Q: What surface of the target does the binder cover?

A: The target is a DUF6782 domain-containing protein from Methylophaga. The binder, an 80-residue helical minibinder, covers a partly hydrophobic helical face and a neighboring loop. Structures and outcomes here all come from computer predictions, not measurements.

Q: These are the starting sequences.

Target: MQEIIGTLLLMAVNFSQYDMPEQHPLIEAVNHQQLIDTLCEGKECNALAYYDDKKNTIFYDDKLTKDSMIAQGYIVHEMVHFLQYQHDAVIEEPDCKQRMLLEREAYQVQQRFLRSHHIMTYDVDMAIRLLSGVCSR

Binder: SSESSAGVADSKLAEVYDEMKKLLEKQGLEEEIPALEEAVSQIREELAELNDENVSEEVLERFAPILDNFKVFIRSARKN

Modelled complex:
Amino acid sequence: MQEIIGTLLLMAVNFSQYDMPEQHPLIEAVNHQQLIDTLCEGKECNALAYYDDKKNTIFYDDKLTKDSMIAQGYIVHEMVHFLQYQHDAVIEEPDCKQRMLLEREAYQVQQRFLRSHHIMTYDVDMAIRLLSGVCSR
Amino acid sequence: SSESSAGVADSKLAEVYDEMKKLLEKQGLEEEIPALEEAVSQIREELAELNDENVSEEVLERFAPILDNFKVFIRSARKN
Repeated sequence: MQEIIGTLLLMAVNFSQYDMPEQHPLIEAVNHQQLIDTLCEGKECNALAYYDDKKNTIFYDDKLTKDSMIAQGYIVHEMVHFLQYQHDAVIEEPDCKQRMLLEREAYQVQQRFLRSHHIMTYDVDMAIRLLSGVCSR
Repeated sequence: SSESSAGVADSKLAEVYDEMKKLLEKQGLEEEIPALEEAVSQIREELAELNDENVSEEVLERFAPILDNFKVFIRSARKN
């Protein structure tokens, strides 16, 4: 993944409304247990990547390979979160709707990336559709 | 059998549907269930046309990260 990080950032920028920032995120492969501990409180889950804004680092499951467009799509999703932080799109203590809009944006860029490679996106399509209703309460 | 020959893929898709539906119901989002049903029906039809068990299984496994990301998001976003 490290050798393609600049390309994936360019793709995320191109499919988003953000300008290319001067900074790049760091990227680090971690074992699946570290992802589980961070995102799922040590409970079994299928988390594959996340962006840590305090470390300016994308952490990803070490089983994700750079040859997989699906795996690249997970990194592109996290690149959008990096762009959101670089452009001050994330306010302090965002509410449900603000969090939803930020997450939806990341899925929309991931969707455009995958579709540009002729990959079916039903999983991402479903996430975008259902995410829109999560905060109506 | 020919119509239910989707087999493992159809079973996994039913699992995805049940988990998403339970999540929507728990969150009081029942109005989104028709959209979920439509999406599942379309996926089932497209996977049946592919008629390739290995490809169908790979596509359906992509939903597991989506489900877990949704659970994580909802826990975070609905803190009161």

How should I read the residue names?

A: Mutated residues are always the binder's, and the residues they touch are the target's.

Q: Round one puts aspartate in place of Ser76, which hydrogen-bonds to Arg99, and tyrosine in place of Arg78, which grazes Val134 and Arg137. Might poorer binding be expected?

A: No, it should bind better, and becomes the running best. Asp76 only grazes Arg99, while Tyr78 lies against Cys96 and Cys135 and hydrogen-bonds to the latter's backbone. That added contact may explain the gain.

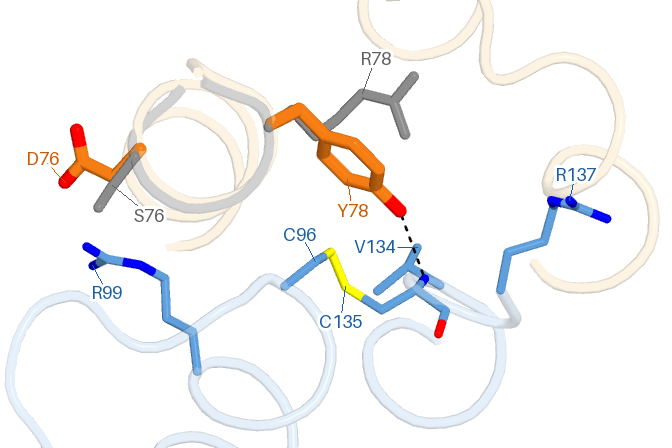
Tyrosine in place of Arg78 and aspartate in place of Ser76 near Cys96, Arg99 and Cys135, with old side chains gray, new ones orange and target residues blue. Throughout, dashed lines are the polar contacts of just the one model drawn; some don't hold up in repeat predictions, and the text doesn't count them.

Q: Next come tyrosine in place of Leu50, tryptophan in place of Phe63, valine in place of Phe70 and methionine in place of Phe73. The originals touch, respectively, Tyr122; Tyr122, Asp123 and Met126; Leu130 and Leu131; and a patch including Met100 and Leu131. How does this compare?

A: Predicted binding is about equal, so the running best stands. Trp63, Val70 and Met73 each keep only some contacts, but their hydrophobic character may suffice.

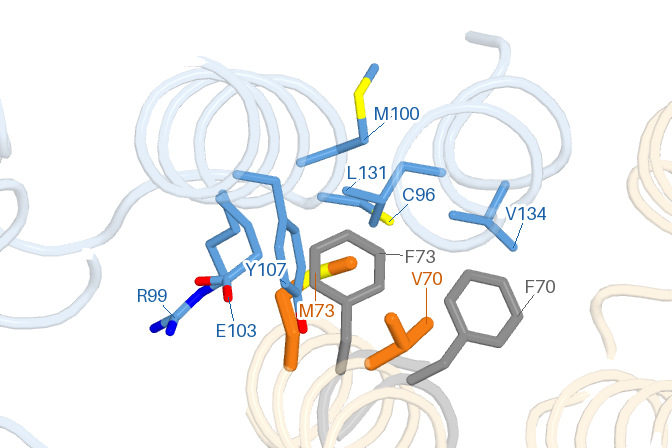
Methionine in place of Phe73 and valine in place of Phe70, near Met100 and Leu131.

Q: Consider valine in place of Ala35, which touches Gly133; alanine in place of Glu46, which touches Tyr122 and pairs with Arg129; valine in place of Pro65, against Leu48; and isoleucine in place of Leu67, which grazes Met126. Does recognition improve?

A: Yes, in the prediction, and all four carry forward. Val35 meets Arg129 and Leu130, Val65 adds Asn46 and Tyr74, and the binder's Glu38 takes over the salt bridge. The valines plausibly fill space better, though no mutation is isolated.

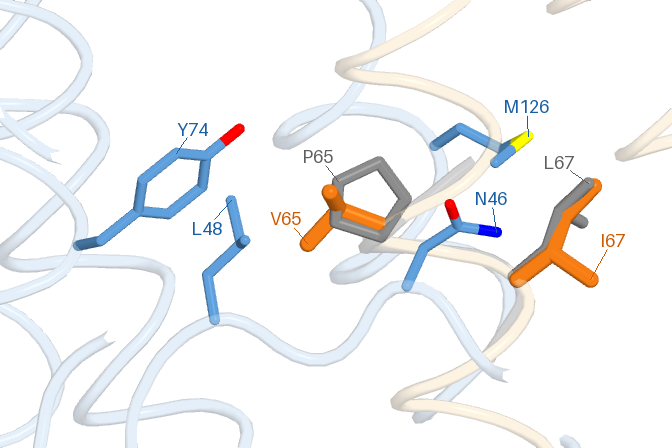
Valine in place of Pro65 and isoleucine in place of Leu67, with Leu48, Tyr74 and Met126.

Q: Val59 touches Met120. Arg62 touches Ile70, bonds to Met120's backbone and salt-bridges to Asp123. With lysine in place of Val59 and leucine in place of Arg62, is the candidate stronger or weaker?

A: Far weaker, it seems, with no reliable binding position predicted. Leucine cannot make arginine's polar bonds, a likely cause, though the lysine may contribute.

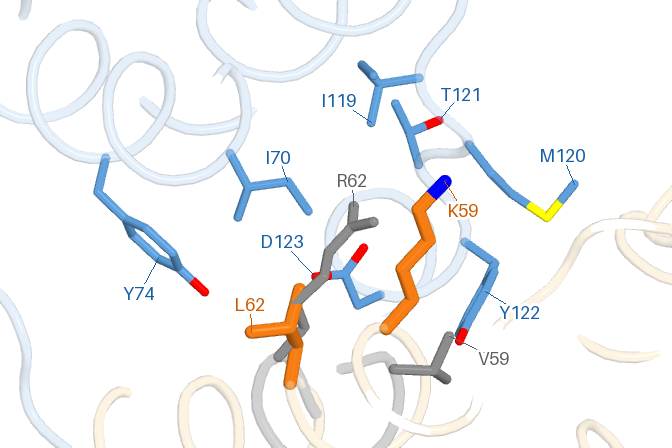
Leucine in place of Arg62 and lysine in place of Val59, near Met120 and Asp123.

Q: Take threonine in place of Val35, against Arg129 and Leu130, and tyrosine in place of Phe63, against Asp123 and Met126. Is the binder less effective?

A: Yes, predicted binding worsens. Tyr63 adds Tyr122, but Thr35 loses steady contact and the Arg129 salt bridge disappears. Threonine may be too polar beside Leu130.

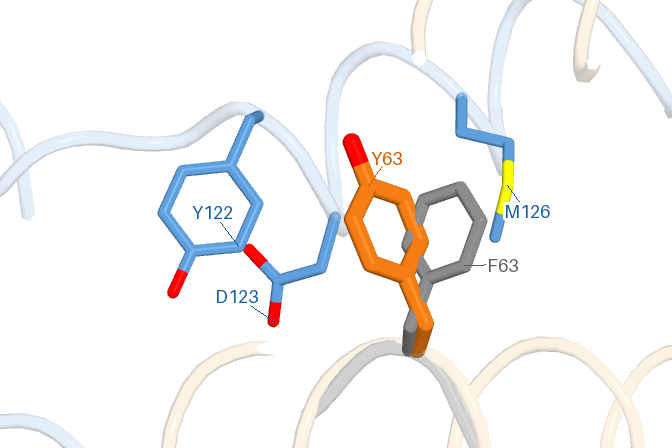
Tyrosine in place of Phe63, beside Tyr122, Asp123 and Met126.

Q: Might arginine in place of Ala64, which touches Asn46, be expected to bind more poorly?

A: No, it should bind better, and is kept. Arg64 still touches only Asn46, so the contacts leave the gain unexplained.

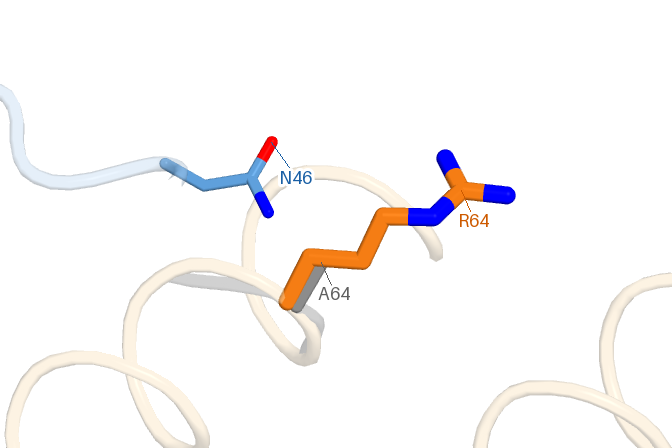
Arginine in place of Ala64, beside Asn46.

Q: Glu38 pairs with Arg129, and Ile66 nestles among Tyr107, Asp123, Met126 and Ala127. Describe binding with aspartate in place of Glu38 and alanine in place of Ile66.

A: It is predicted to be much weaker, with the binder sitting differently. Neither new residue holds steady contact; both are probably too short.

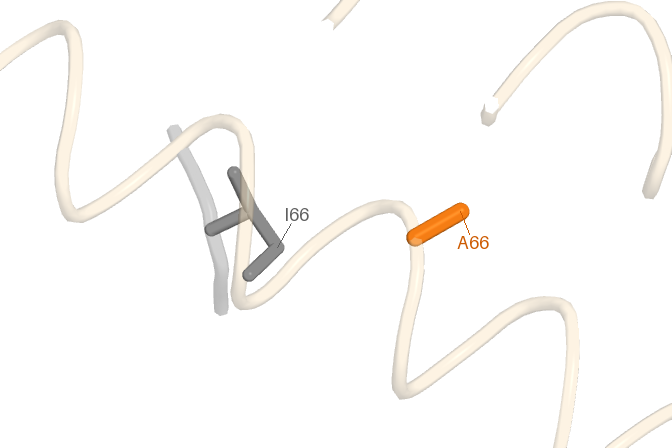
Alanine in place of Ile66, with the old binder overlaid on the new pose and no target residue close enough to draw.

Q: Asp68 touches Cys45 and hydrogen-bonds to Asn46, backbone included. Does serine in place of Asp68 improve recognition?

A: No, predicted recognition worsens sharply. The binder repositions, and Ser68 only brushes Asn46, Leu48 and Tyr74. Losing the hydrogen bonds may unmoor it from the loop.

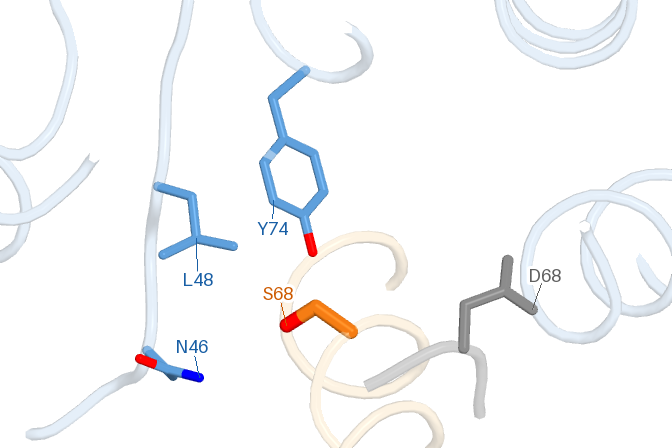
Serine in place of Asp68 near Asn46, Leu48 and Tyr74, with the old binder overlaid on the new pose.

Q: Now serine in place of Asp68 comes with alanine in place of Ile43, which touches Tyr122. Stronger or weaker?

A: Stronger, by prediction, and both carry forward. Ser68 now bonds to Asn46's backbone, Ala43 grazes Tyr122, and the binder's Leu24 reaches Leu130. Since serine alone fares badly, the smaller residue at 43 may let the binder settle where serine can bond.

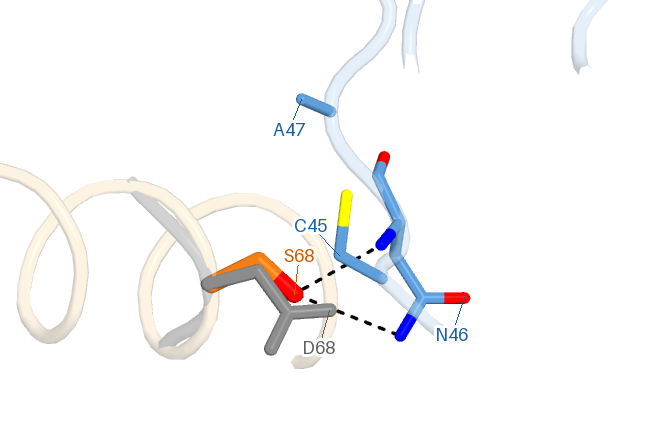
Serine in place of Asp68, beside Cys45, Asn46 and Ala47.

Q: Val65 touches Asn46, Leu48 and Tyr74; Phe73 touches Arg99, Met100, Glu103, Leu131 and Val134. Do phenylalanine in place of Val65 and tyrosine in place of Phe73 make the binder less effective?

A: Yes, much less in the model. Phe65 keeps only Leu48, and Tyr73 only Leu131 and Val134. Either may be too bulky.

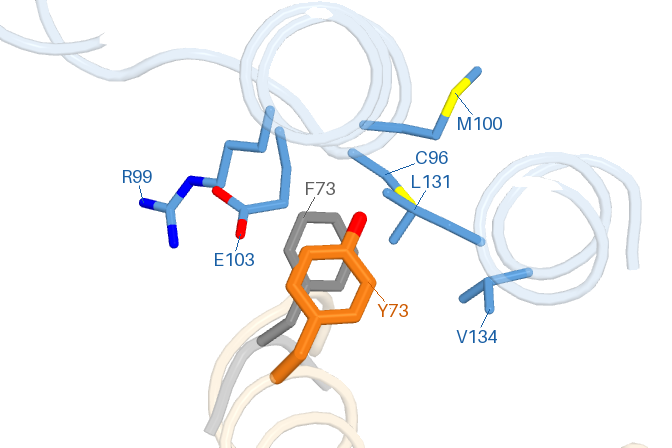
Tyrosine in place of Phe73, near Met100, Glu103 and Leu131.

Q: Might lysine in place of Phe73 alone, in that same patch, be expected to bind more poorly?

A: Yes, far more poorly; no dependable complex is predicted. Burying a charge beside Met100 and Leu131 is probably costly, whereas nonpolar methionine seems tolerated.

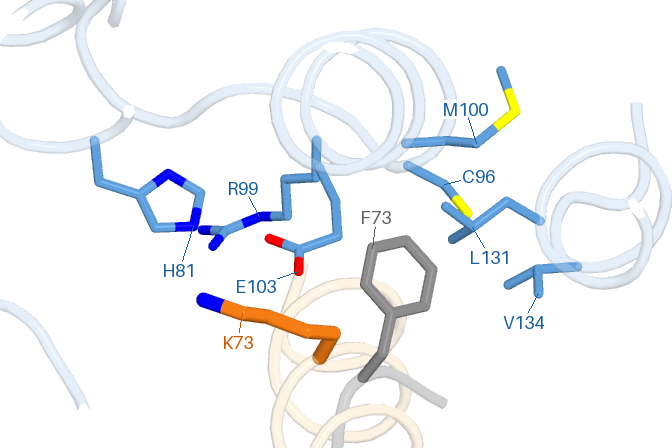
Lysine in place of Phe73, near Arg99, Met100 and Leu131.

Q: Describe binding with glutamate in place of Val65, against Asn46, Leu48 and Tyr74, and tyrosine in place of Arg75, which bonds to Leu39's backbone.

A: Predicted binding is similar, so neither is kept. Glu65 retains Leu48 and Tyr74, while Tyr75 loses contact. New contacts elsewhere with Tyr122 and Leu48 may compensate.

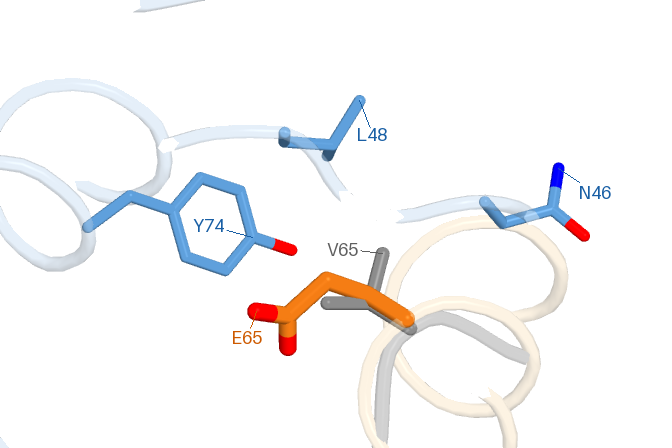
Glutamate in place of Val65, near Asn46, Leu48 and Tyr74.

Q: Take alanine in place of Ser11 and proline in place of Glu30, neither in steady contact; lysine in place of Gln42, against Tyr122; and leucine in place of Glu61, paired with Lys63. Does recognition improve?

A: No, it should be about unchanged, and the running best stays. Lys42 still meets Tyr122, and Leu61 grazes Asn46. The Lys63 salt bridge appears dispensable.

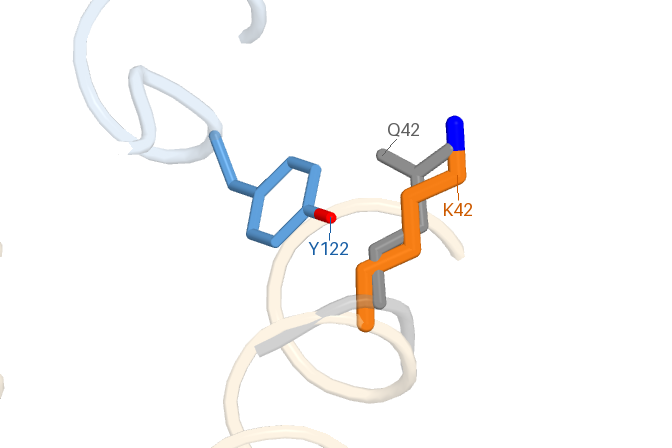
Lysine in place of Gln42, beside Tyr122.

Q: What about arginine in place of Gln27, which grazes Arg137, and isoleucine in place of Glu61, Lys63's partner? Stronger or weaker?

A: Much weaker, the model suggests. Arg27 has no steady contact, Ile61 meets Leu39, and the binder shifts, shedding contacts with Leu130 and Met126. Since leucine at 61 seems tolerated, isoleucine's branching or repulsion between Arg27 and Arg137 may matter more than the lost bridge.

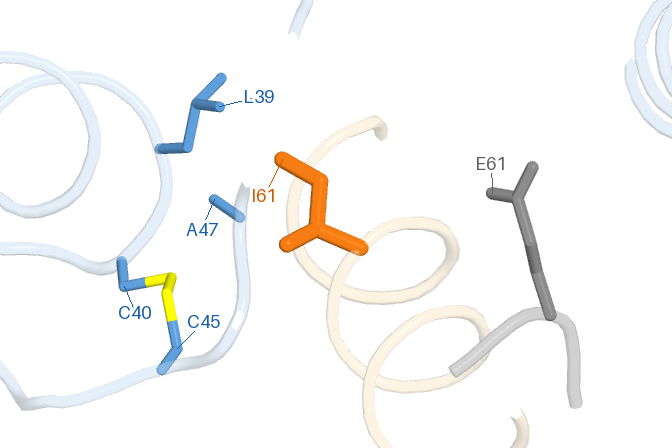
Isoleucine in place of Glu61 near Leu39 and Cys40, with the old binder overlaid on the new pose.

Q: Glu32 touches Leu130; Tyr78 now touches Arg137 and bonds to Val134's backbone. Do aspartate in place of Glu32 and glutamine in place of Tyr78 make the binder less effective?

A: No, it is predicted to be more effective, and becomes the running best. Asp32 keeps Leu130 and Gln78 loses contact, so the tyrosine is evidently not essential. The binder's Val59 and Phe63 gain Tyr122, perhaps through slight reseating.

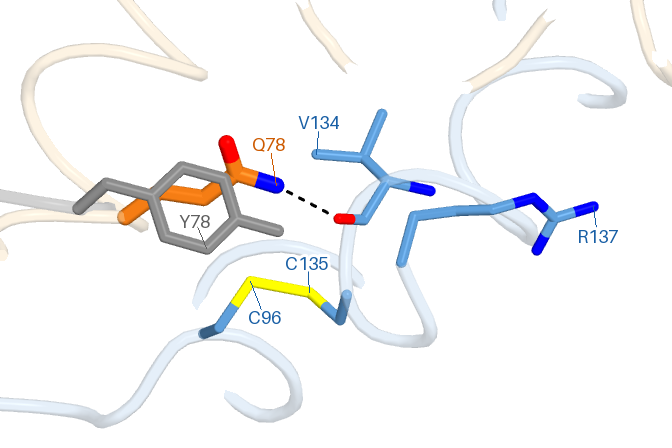
Glutamine in place of Tyr78, near Val134, Cys135 and Arg137.

Q: Might arginine in place of Val59, against Tyr122, and glutamine in place of Ser68, bonded to Asn46's backbone, be expected to bind more poorly?

A: Yes, much poorer binding is expected. Arg59 only skims Tyr122; Gln68 touches Cys40, Cys45, Asn46 and Ala47 but loses the hydrogen bond. Either loss could be responsible.

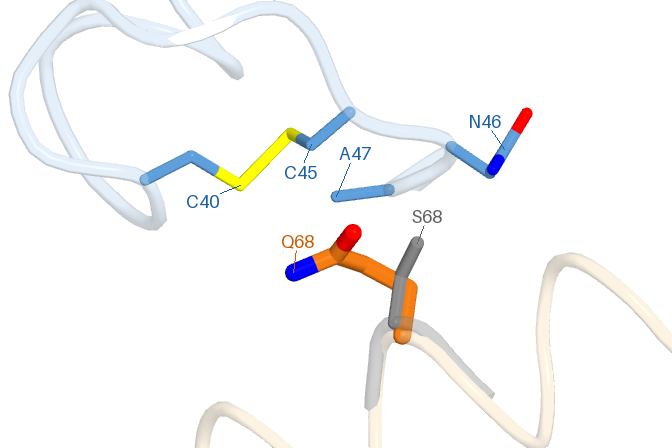
Glutamine in place of Ser68, among Cys40, Cys45, Asn46 and Ala47.

Q: Describe binding with isoleucine in place of Arg64, against Asn46, and isoleucine in place of Val72, which grazes Leu39 and Cys40.

A: It is predicted to be weaker. Ile64 keeps Asn46 and Ile72 meets Cys40, but the binder's Ile66 loses Met126. Given arginine's earlier benefit, its removal is the likelier cause.

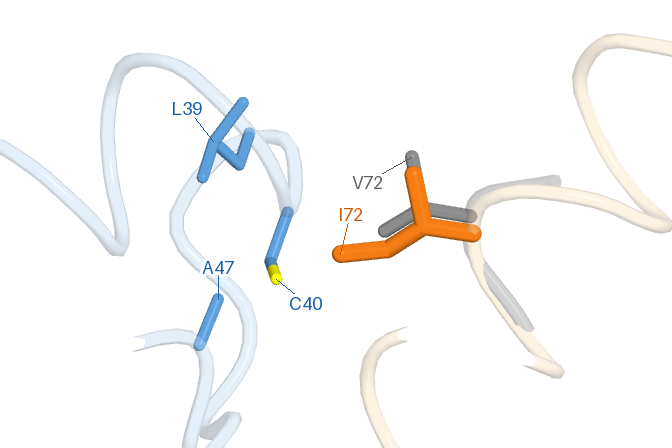
Isoleucine in place of Val72, near Leu39, Cys40 and Ala47.

Q: Does isoleucine in place of Val72, by Cys40, improve recognition alongside glutamine in place of Asp32, which touches Leu130?

A: No, predicted recognition is about the same, so neither is kept. Gln32 retains Leu130 and Ile72 again meets Cys40, which further implicates position 64 in the previous round.

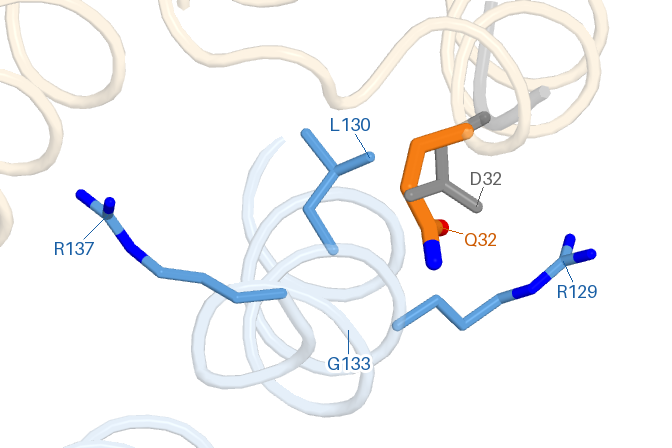
Glutamine in place of Asp32, near Arg129, Leu130 and Gly133.

Q: Which design is best overall?

A: The one that introduces Asp32 and Gln78. It is predicted to bind far better than the start, with a confidently modelled interface.

Its sequence: SSESSAGVADSKLAEVYDEMKKLLEKQGLEEDIPVLEEAVSQAREALAELNDENVSEEVLERFRVIISNFKVFIRDAQKN

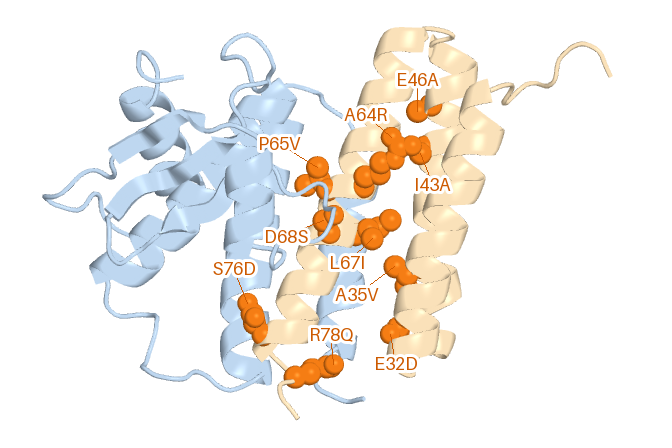
The final complex, with the target pale blue, the binder pale orange and side chains that differ from the start as orange spheres.

Q: What does this target want from a binder?

A: The predictions favor a hydrophobic center: binder residues Val35, Phe63, Ile66, Phe70 and Phe73 covering the target's face from Tyr122 to Val134, with Phe73 also reaching Met100. Around it, they favor Arg62 paired with the target's Asp123, Glu38 with its Arg129, and Arg64 and Val65 against its loop. Position 68 seems to need a hydrogen bond to the target's Asn46 backbone, from aspartate, or from serine when accompanied by Ala43.

The clearest thing to avoid is lysine at 73. Mutations tested only in pairs also caution against positive charge at 59, removing Arg62 or Arg64, shortening 38 or 66, threonine at 35, glutamine at 68, and added bulk at 65 or 73.